The target was a bacterial co-chaperone DjlA N-terminal domain-containing protein, with the sequence: MLDKFVAWAKDTAGTLATQVRKYRNRDFLEAAIAGCAMVAAADGVIAPEEKRKMMGFISHNDALKHFDAAEAIALFEKYAGHFQFDPLIGKGECLKAIAPLRKRPEEARLMVLVCCAIGTADGCFDANEKQAVREICAALEQNPKDFNL

The starting design was a minibinder of 92 residues: SPDAERVVREFAGLSRDQQVEVLQIAAFGVAYLGVMTASSRDSPEEFERKTREMEVYSAAARVAADPGSTEAERLRAIRALYEVFEEMMAAQ

Modelled complex:
């Protein structure tokens, strides 16, 4: 019984990774990493422990594995650095990186799903992280209710 | 449910490290299903129910991430996850 439940869960999670692999463009990668940074900095600042933990998730996340890990980490460090300097600048830079997907609704929806997956994988998809994803939805003209937000 | 009781019994037979891994996998799969079935057309009652379901799989992920979690906490988490999964599958 348990083994079938676990097998189902693994197969279900693999569906997201398969859909993300369709979109092998830099705009999508940069938007996804900027979204990860916004979720990690949901309270306005990325603590050093949270930065280290998020970089580990990016390196091993099934949804992001098809991108060069060094490139993904460098992008995350770029966006996280903006938050270290000034949280308002950090948010603005991330939203600017995310905004190009607004005109590609299928990619926009998938990017929001990746952000939800990252928040859940962190073990703390709390009210602050949900609010960060709602702001991403606003920038992408996605309805947060389509993600139970 | 009888199936949830069986799942919990089988889960209790795992090591701590195996229990943590299973919780992570199951919480993520249930969360993805929950997000994939969300709709702007949901009634207020459906939205509230799905919000409560989201709290369950988020709490399970937190238990899995907690190095100080007790076995009782992990057992409660896997039971709650499986019950939410059952409700989601019945709604389809």
């Amino acid at each position: 019984m348990l083994d079938k439940f676990v097998a189902w869960a693994k197969d279900t999670a693999g569906t997201l990774a398969t859909q993300v692999r369709k979109y092998r463009n830099r705009d999508f990668l940069e938007a996804a990493i900027a979204g990860c940074a916004m979720v990690a900095a949901a309270d306005g600042v990325i603590a050093p422990e949270e930065k280290r933990k998020m970089m580990g998730f990016i390196s091993h996340n099934d949804a992001l594995k098809h991108f060069d890990a060094a490139e993904a980490i460098a992008l995350f460090e770029k966006y996280a650095g903006h938050f270290q300097f000034d949280p308002l600048i950090g948010k603005g830079e991330c939203l600017k990186a995310i905004a190009p997907l607004r005109k590609r609704p299928e990619e926009a929806r998938l990017m929001v799903l990746v952000c939800c997956a990252i928040g859940t994988a962190d073990g703390c998809f709390d009210a602050n992280e949900k609010q960060a994803v709602r702001e991403i939805c606003a920038a992408l003209e996605q309805n947060p209710k389509d993600f139970n937000l | 449910s009888p199936d949830a009781e069986r799942v919990v019994r089988e889960f209790a037979g795992l090591s701590r490290d195996q229990q943590v891994e299973v919780l992570q996998i199951a919480a993520f799969g249930v969360a993805y299903l929950g997000v994939m079935t969300a709709s702007s057309r949901d009634s207020p009652e459906e939205f509230e129910r799905k919000t409560r379901e989201m709290e369950v799989y988020s709490a399970a992920a937190r238990v899995a991430a907690d190095p100080g979690s007790t076995e009782a906490e992990r057992l409660r988490a896997i039971r709650a996850l499986y019950e939410v999964f059952e409700e989601m599958m019945a709604a389809q």

The site comprised the target's N-terminal region, including Phe5 and Trp8, a helix and loop around Thr120, and its C-terminal tail. Binder helices 1 and 4 met the N-terminal region, helix 2 bridged it and the Thr120 helix, and the following loop and helix 3 reached the tail. All structures and changes in binding were computed, and none was checked by measurement. Each trial made one edit to the best design so far, called the baseline.

The first trial changed Ala65 to His in binder helix 3, and the variant was predicted to bind far better than the baseline. Alanine had made no lasting contact, whereas histidine hydrogen-bonded to the backbone of target Ala121 and lay against Asp122. The longer, polar side chain probably bridged a gap that a methyl group could not. His65 was carried forward.

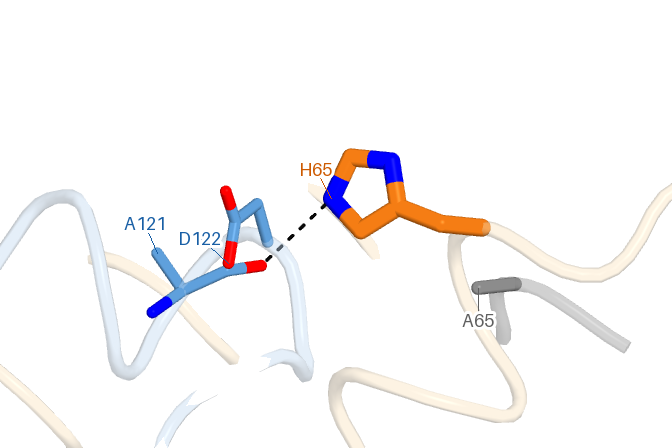
Ala65 to His beside target Ala121 and Asp122, with the old side chain gray, the new one orange and target residues blue. In every panel, a dashed line is a polar contact in that particular model; the description keeps to bonds found in a majority of the models.

Changing Ser40 to Asp, in the binder loop, was predicted to be detrimental. Serine had hydrogen-bonded to target Asp146 through both backbone and side chain. Aspartate bonded to target Asn143 instead and placed its negative charge near Asp146, suggesting repulsion. Binder Phe47 also lost its packing against target Leu149. Ser40 was retained.

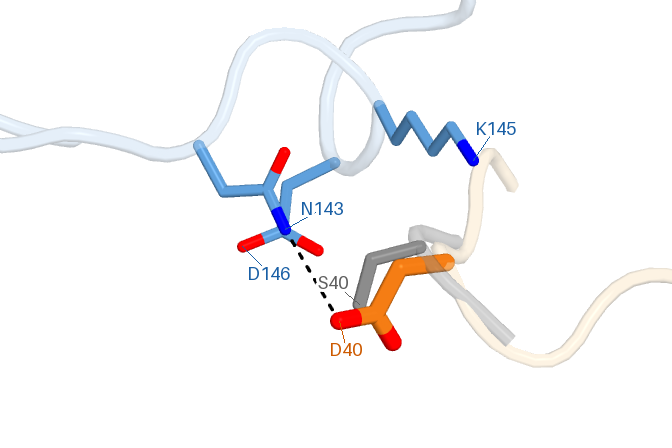
Ser40 to Asp, with target Asn143, Lys145 and Asp146.

With Ala38 changed to His in the same loop, predicted recognition of the target was far poorer than in the baseline. Alanine had rested against target Phe147 and Asn148. The variant could not be placed reliably on the target, so crowding by the ring was only a possible explanation. Ala38 stayed.

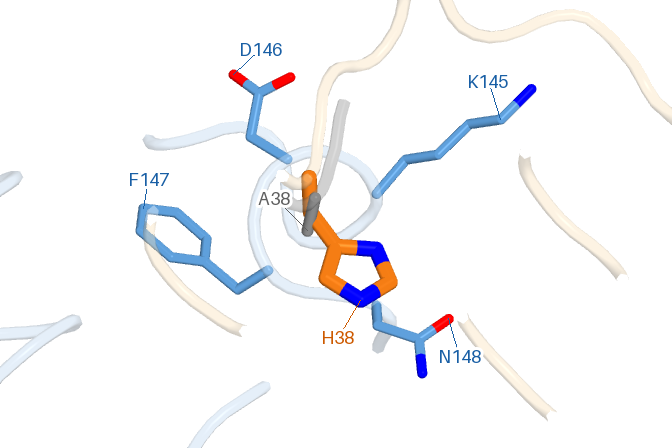
Ala38 to His beside target residues Lys145 through Asn148.

Between the baseline and the Phe85 to Glu variant, the baseline was by far the better predicted binder and was kept. This helix 4 phenylalanine had packed against target Phe5 and Trp8. No dependable arrangement emerged for the variant, but a carboxylate would plausibly be a poor partner for those aromatic rings.

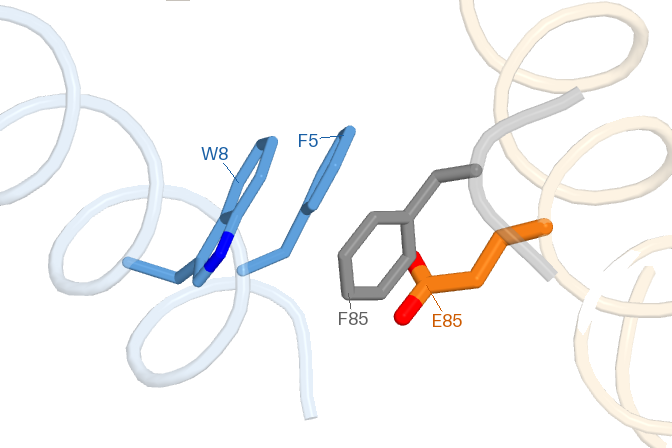
Phe85 to Glu, overlaid on the earlier design's pose, with target Phe5 and Trp8.

In binder helix 2, Val30 to Leu was predicted to benefit binding. Both residues contacted target Phe5 and Trp8, and the longer leucine may have filled the space more fully. Elsewhere, binder Ile25 gained packing against target Val6, and the backbones of binder Met36 and Phe47 gained hydrogen bonds to target Arg109 and Asn148, respectively. Binder Met54 lost contact with target Phe125. Leu30 entered the baseline.

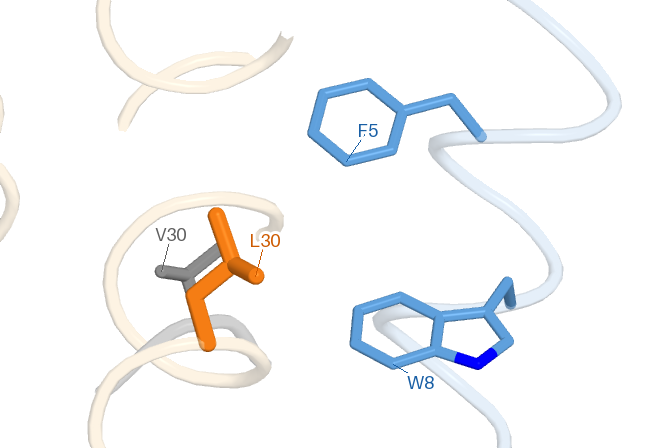
Val30 to Leu, with target Phe5 and Trp8.

In the Leu30 to Ala variant, modelled recognition was poorer than in the baseline. Where leucine had engaged target Phe5 and Trp8, alanine only grazed Trp8. Together with the valine result, this suggested that the position rewarded hydrophobic reach. Leu30 was kept.

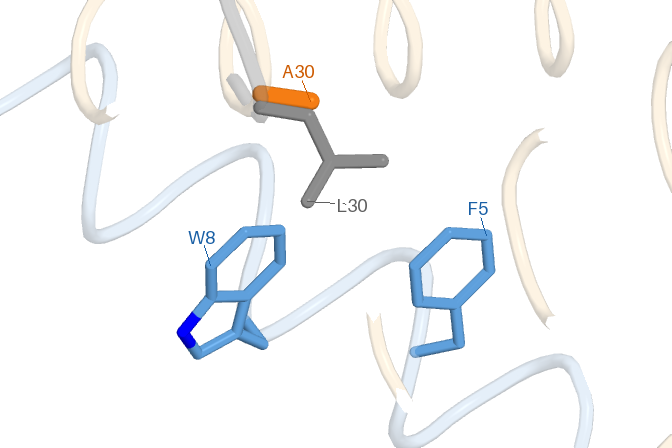
Leu30 to Ala, with target Phe5 and Trp8.

When Ser40 was changed to Tyr, the baseline was predicted to be much the better binder. The variant had no trustworthy placement, leaving the fate of the hydrogen bonds to target Asp146 unknown. A bulky ring may not have fitted between the binder loop and the target's tail. The edit was dropped.

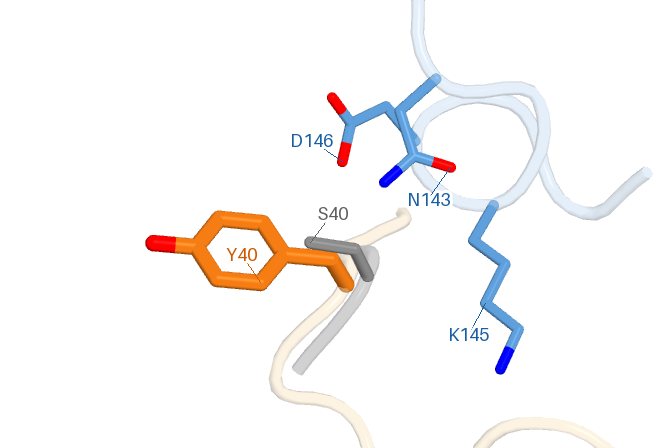
Ser40 to Tyr, with target Asn143, Lys145 and Asp146.

The edit of Glu10 to Gln, in binder helix 1, was predicted to be about neutral. Glutamate had packed against target Met1 and Leu2 and hydrogen-bonded to their backbones. Glutamine kept only the interactions with Leu2, while binder Phe11 lost contact with that residue. Neither the charge nor this position's contacts with Met1 seemed essential. The baseline was unchanged.

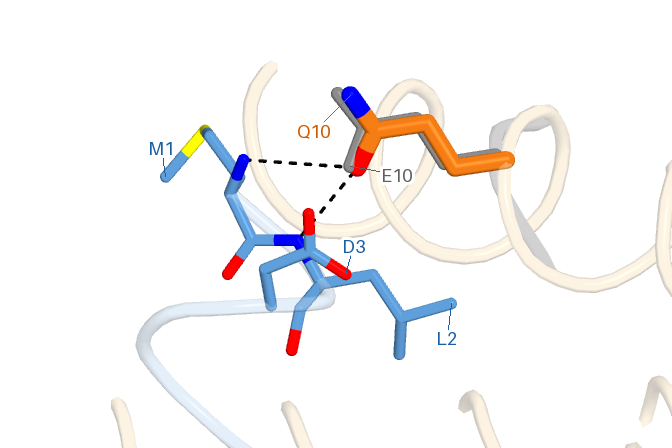
Glu10 to Gln, with target Met1, Leu2 and Asp3.

With Phe85 changed to Ile, computed recognition fell far below that of the baseline, and no reliable complex was obtained. Isoleucine is hydrophobic, so the charge introduced by glutamate could not explain both losses. Target Phe5 and Trp8 more likely needed the reach and flat face of a ring. Phe85 remained.

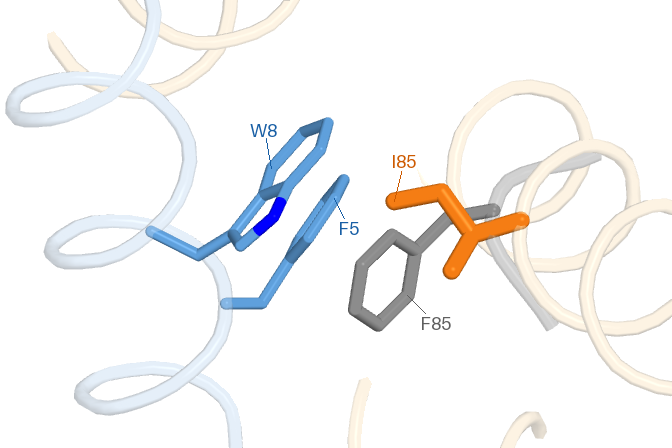
Phe85 to Ile, overlaid on the earlier design's pose, with target Phe5 and Trp8.

Of the baseline and the Glu10 to Phe variant, the better predicted binder was the baseline. Phenylalanine touched target Leu2 without hydrogen bonding, and both it and binder Arg6 lacked the former contact with target Met1. New packing of binder Ile78 on target Leu2 and binder Leu81 on target Phe5 did not compensate. Since glutamine had been tolerated, the bond to the Leu2 backbone may have been the important loss. Glu10 stayed.

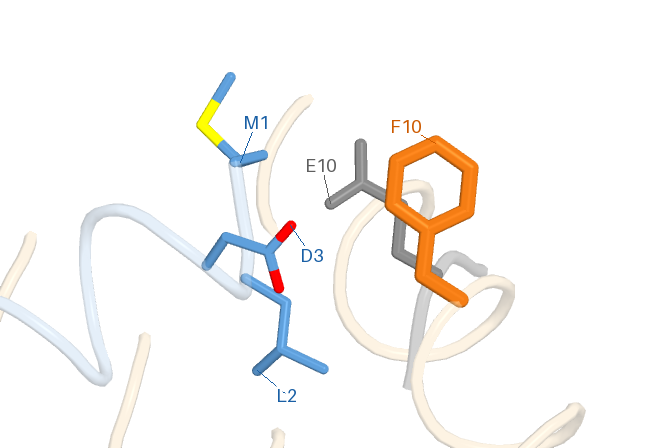
Glu10 to Phe, with target Met1, Leu2 and Asp3.

Shortening Met36 to Ala in binder helix 2 was predicted to be beneficial. Both residues hydrogen-bonded to target Arg109 through their backbone, so the contacts did not explain the gain. The long, flexible side chain may have cost more to accommodate than it contributed. Ala36 was carried forward.

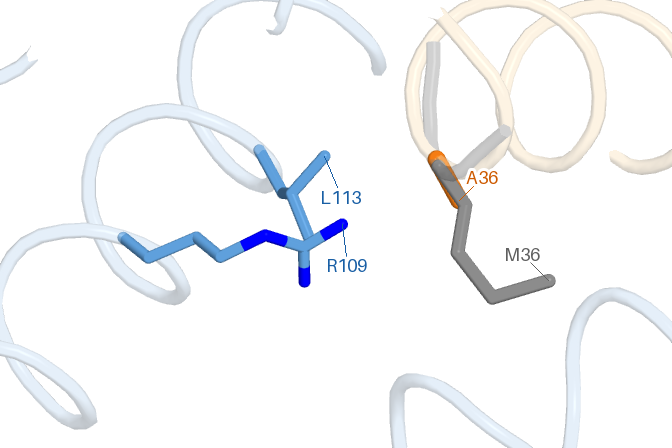
Met36 to Ala, with target Arg109 and Leu113.

In the Leu33 to Tyr variant, also in helix 2, predicted recognition roughly equalled that of the baseline. Either side chain lay against target Trp8 and Thr12, and the hydroxyl added no hydrogen bond to the target. Binder Leu81 gained contact with target Phe5 while binder Ile25 lost target Val6, perhaps an even exchange. Leu33 was retained.

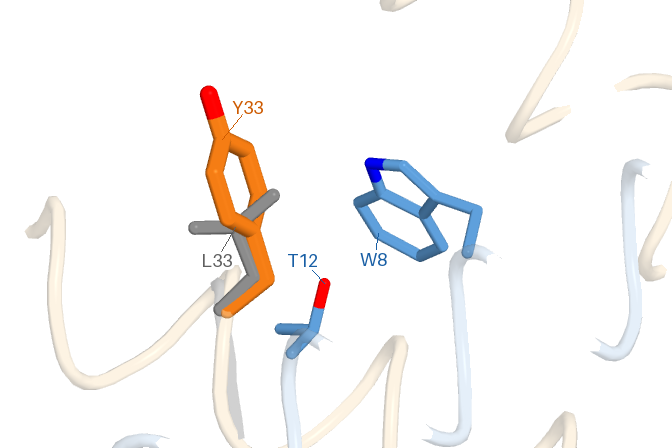
Leu33 to Tyr, with target Trp8 and Thr12.

Neither the baseline nor the Glu55 to Asp variant was clearly the better predicted binder. This helix 3 glutamate had no persistent target contact, and aspartate merely brushed target Lys130. Keeping the same charge at a peripheral position apparently changed little, and the edit was not adopted.

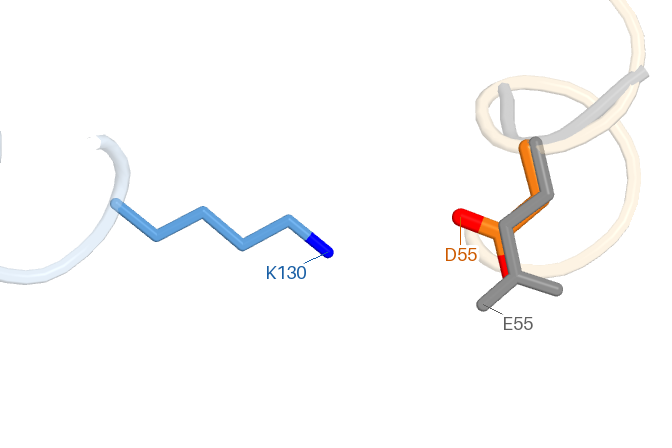
Glu55 to Asp, with target Lys130.

Also in helix 3, Tyr57 to Ile was predicted to aid binding. Tyrosine had only skimmed target Thr120, whereas isoleucine packed against it, possibly because a compact, branched side chain better suited the threonine's methyl group. The gain came although binder Phe11 lost contact with target Leu2, and binder Leu30 with target Phe5. Ile57 joined the baseline.

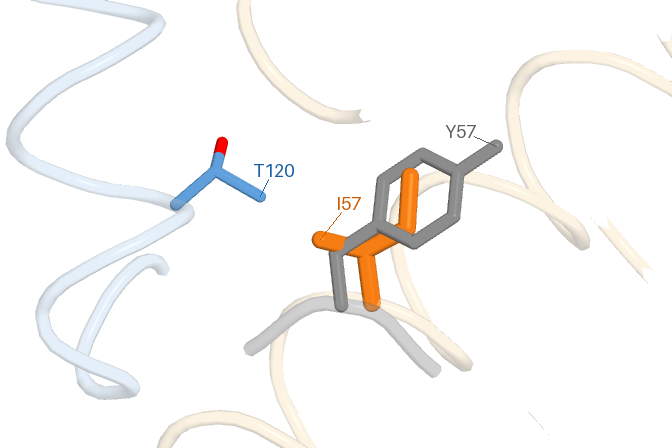
Tyr57 to Ile, with target Thr120.

With Ser40 changed to Ala, modelled recognition was about level with the baseline. Alanine lost the side-chain hydrogen bond to target Asp146 but kept the backbone bond and the packing against target Lys145, while binder Phe11 regained target Leu2. Set beside aspartate and tyrosine, this implied that being small and uncharged mattered more than the hydroxyl. Ser40 stayed.

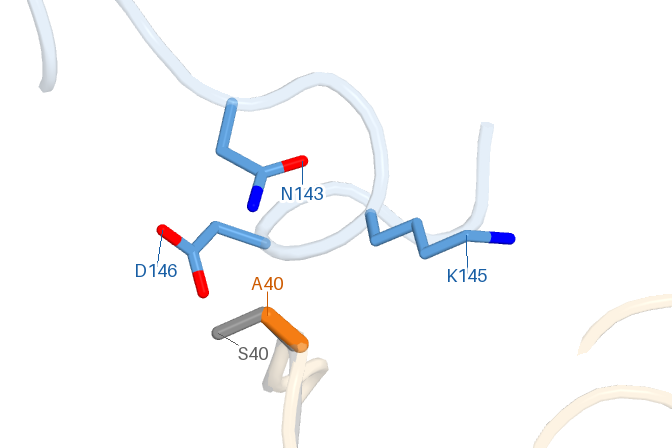
Ser40 to Ala, with target Asn143, Lys145 and Asp146.

Between the baseline and the Arg6 to Val variant, the prediction favored neither. Both helix 1 side chains packed against target Met1, suggesting that nonpolar carbons served there without the charge. Binder Phe28 gained a contact with target Asn61, to no evident advantage. Arg6 was kept.

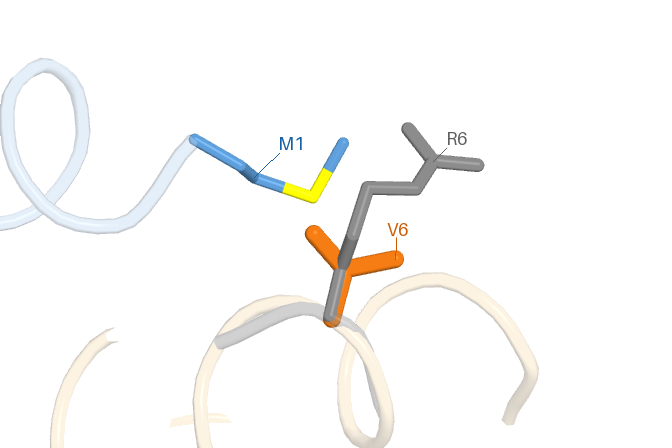
Binder Arg6 to Val, with target Met1.

Changing Ser58 to Leu in binder helix 3 was predicted to be essentially neutral. Serine had lightly touched target Thr120, Gly123, Cys124 and Phe125, and leucine packed against all but Cys124. The contacts did not reveal why this closer fit brought no benefit. The baseline stood.

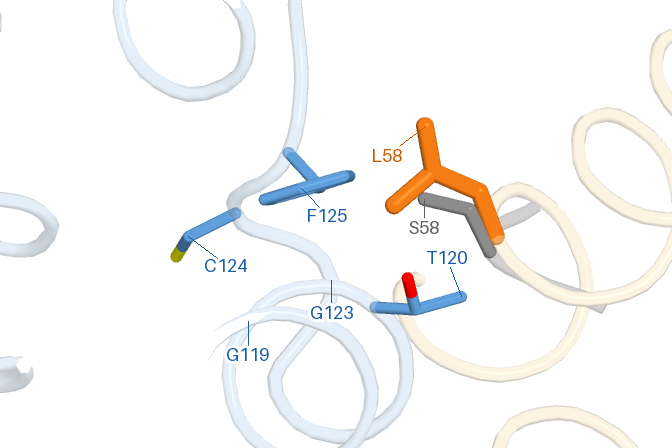
Ser58 to Leu, with target Gly119, Thr120, Gly123, Cys124 and Phe125.

The best design of the series combined Ala65 to His, Val30 to Leu, Met36 to Ala and Tyr57 to Ile. It had a confidently modelled interface and was predicted to bind far better than the start.

Its sequence was: SPDAERVVREFAGLSRDQQVEVLQIAAFGLAYLGVATASSRDSPEEFERKTREMEVISAAARVAHDPGSTEAERLRAIRALYEVFEEMMAAQ

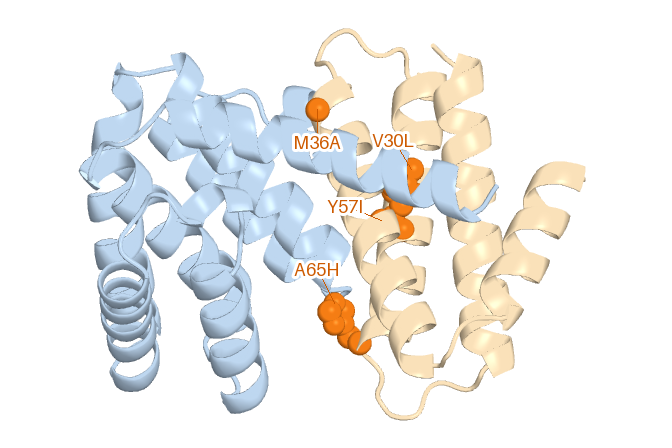
The final complex, with the target pale blue, the binder pale orange and side chains that differ from the start as orange spheres.

Overall, the predictions favored a hydrophobic face against the target's N-terminal helix. Binder Phe85 lay on target Phe5 and Trp8, and leucine served better than valine or alanine at binder position 30. Around the target's Thr120 helix and loop, they favored a compact hydrophobic residue, binder Ile57, and a polar one, binder His65, able to reach the backbone of target Ala121. Binder Phe28, Tyr32, Val35, Phe47 and Tyr82 also formed part of the modelled interface but were not varied.

Near target Arg109 and the tail, the predictions favored small binder side chains: alanine at 36 and 38, and serine or alanine at 40. Binder position 10 was best served by glutamate or glutamine bonding to the backbone of target Leu2, while positions 6, 33, 55 and 58 tolerated the replacements tried. The changes to avoid in the binder, on these predictions, were removing the ring at 85, shortening the side chain at 30, adding bulk at 38 or 40, placing a negative charge beside target Asp146, and replacing the polar group at 10 with a nonpolar ring.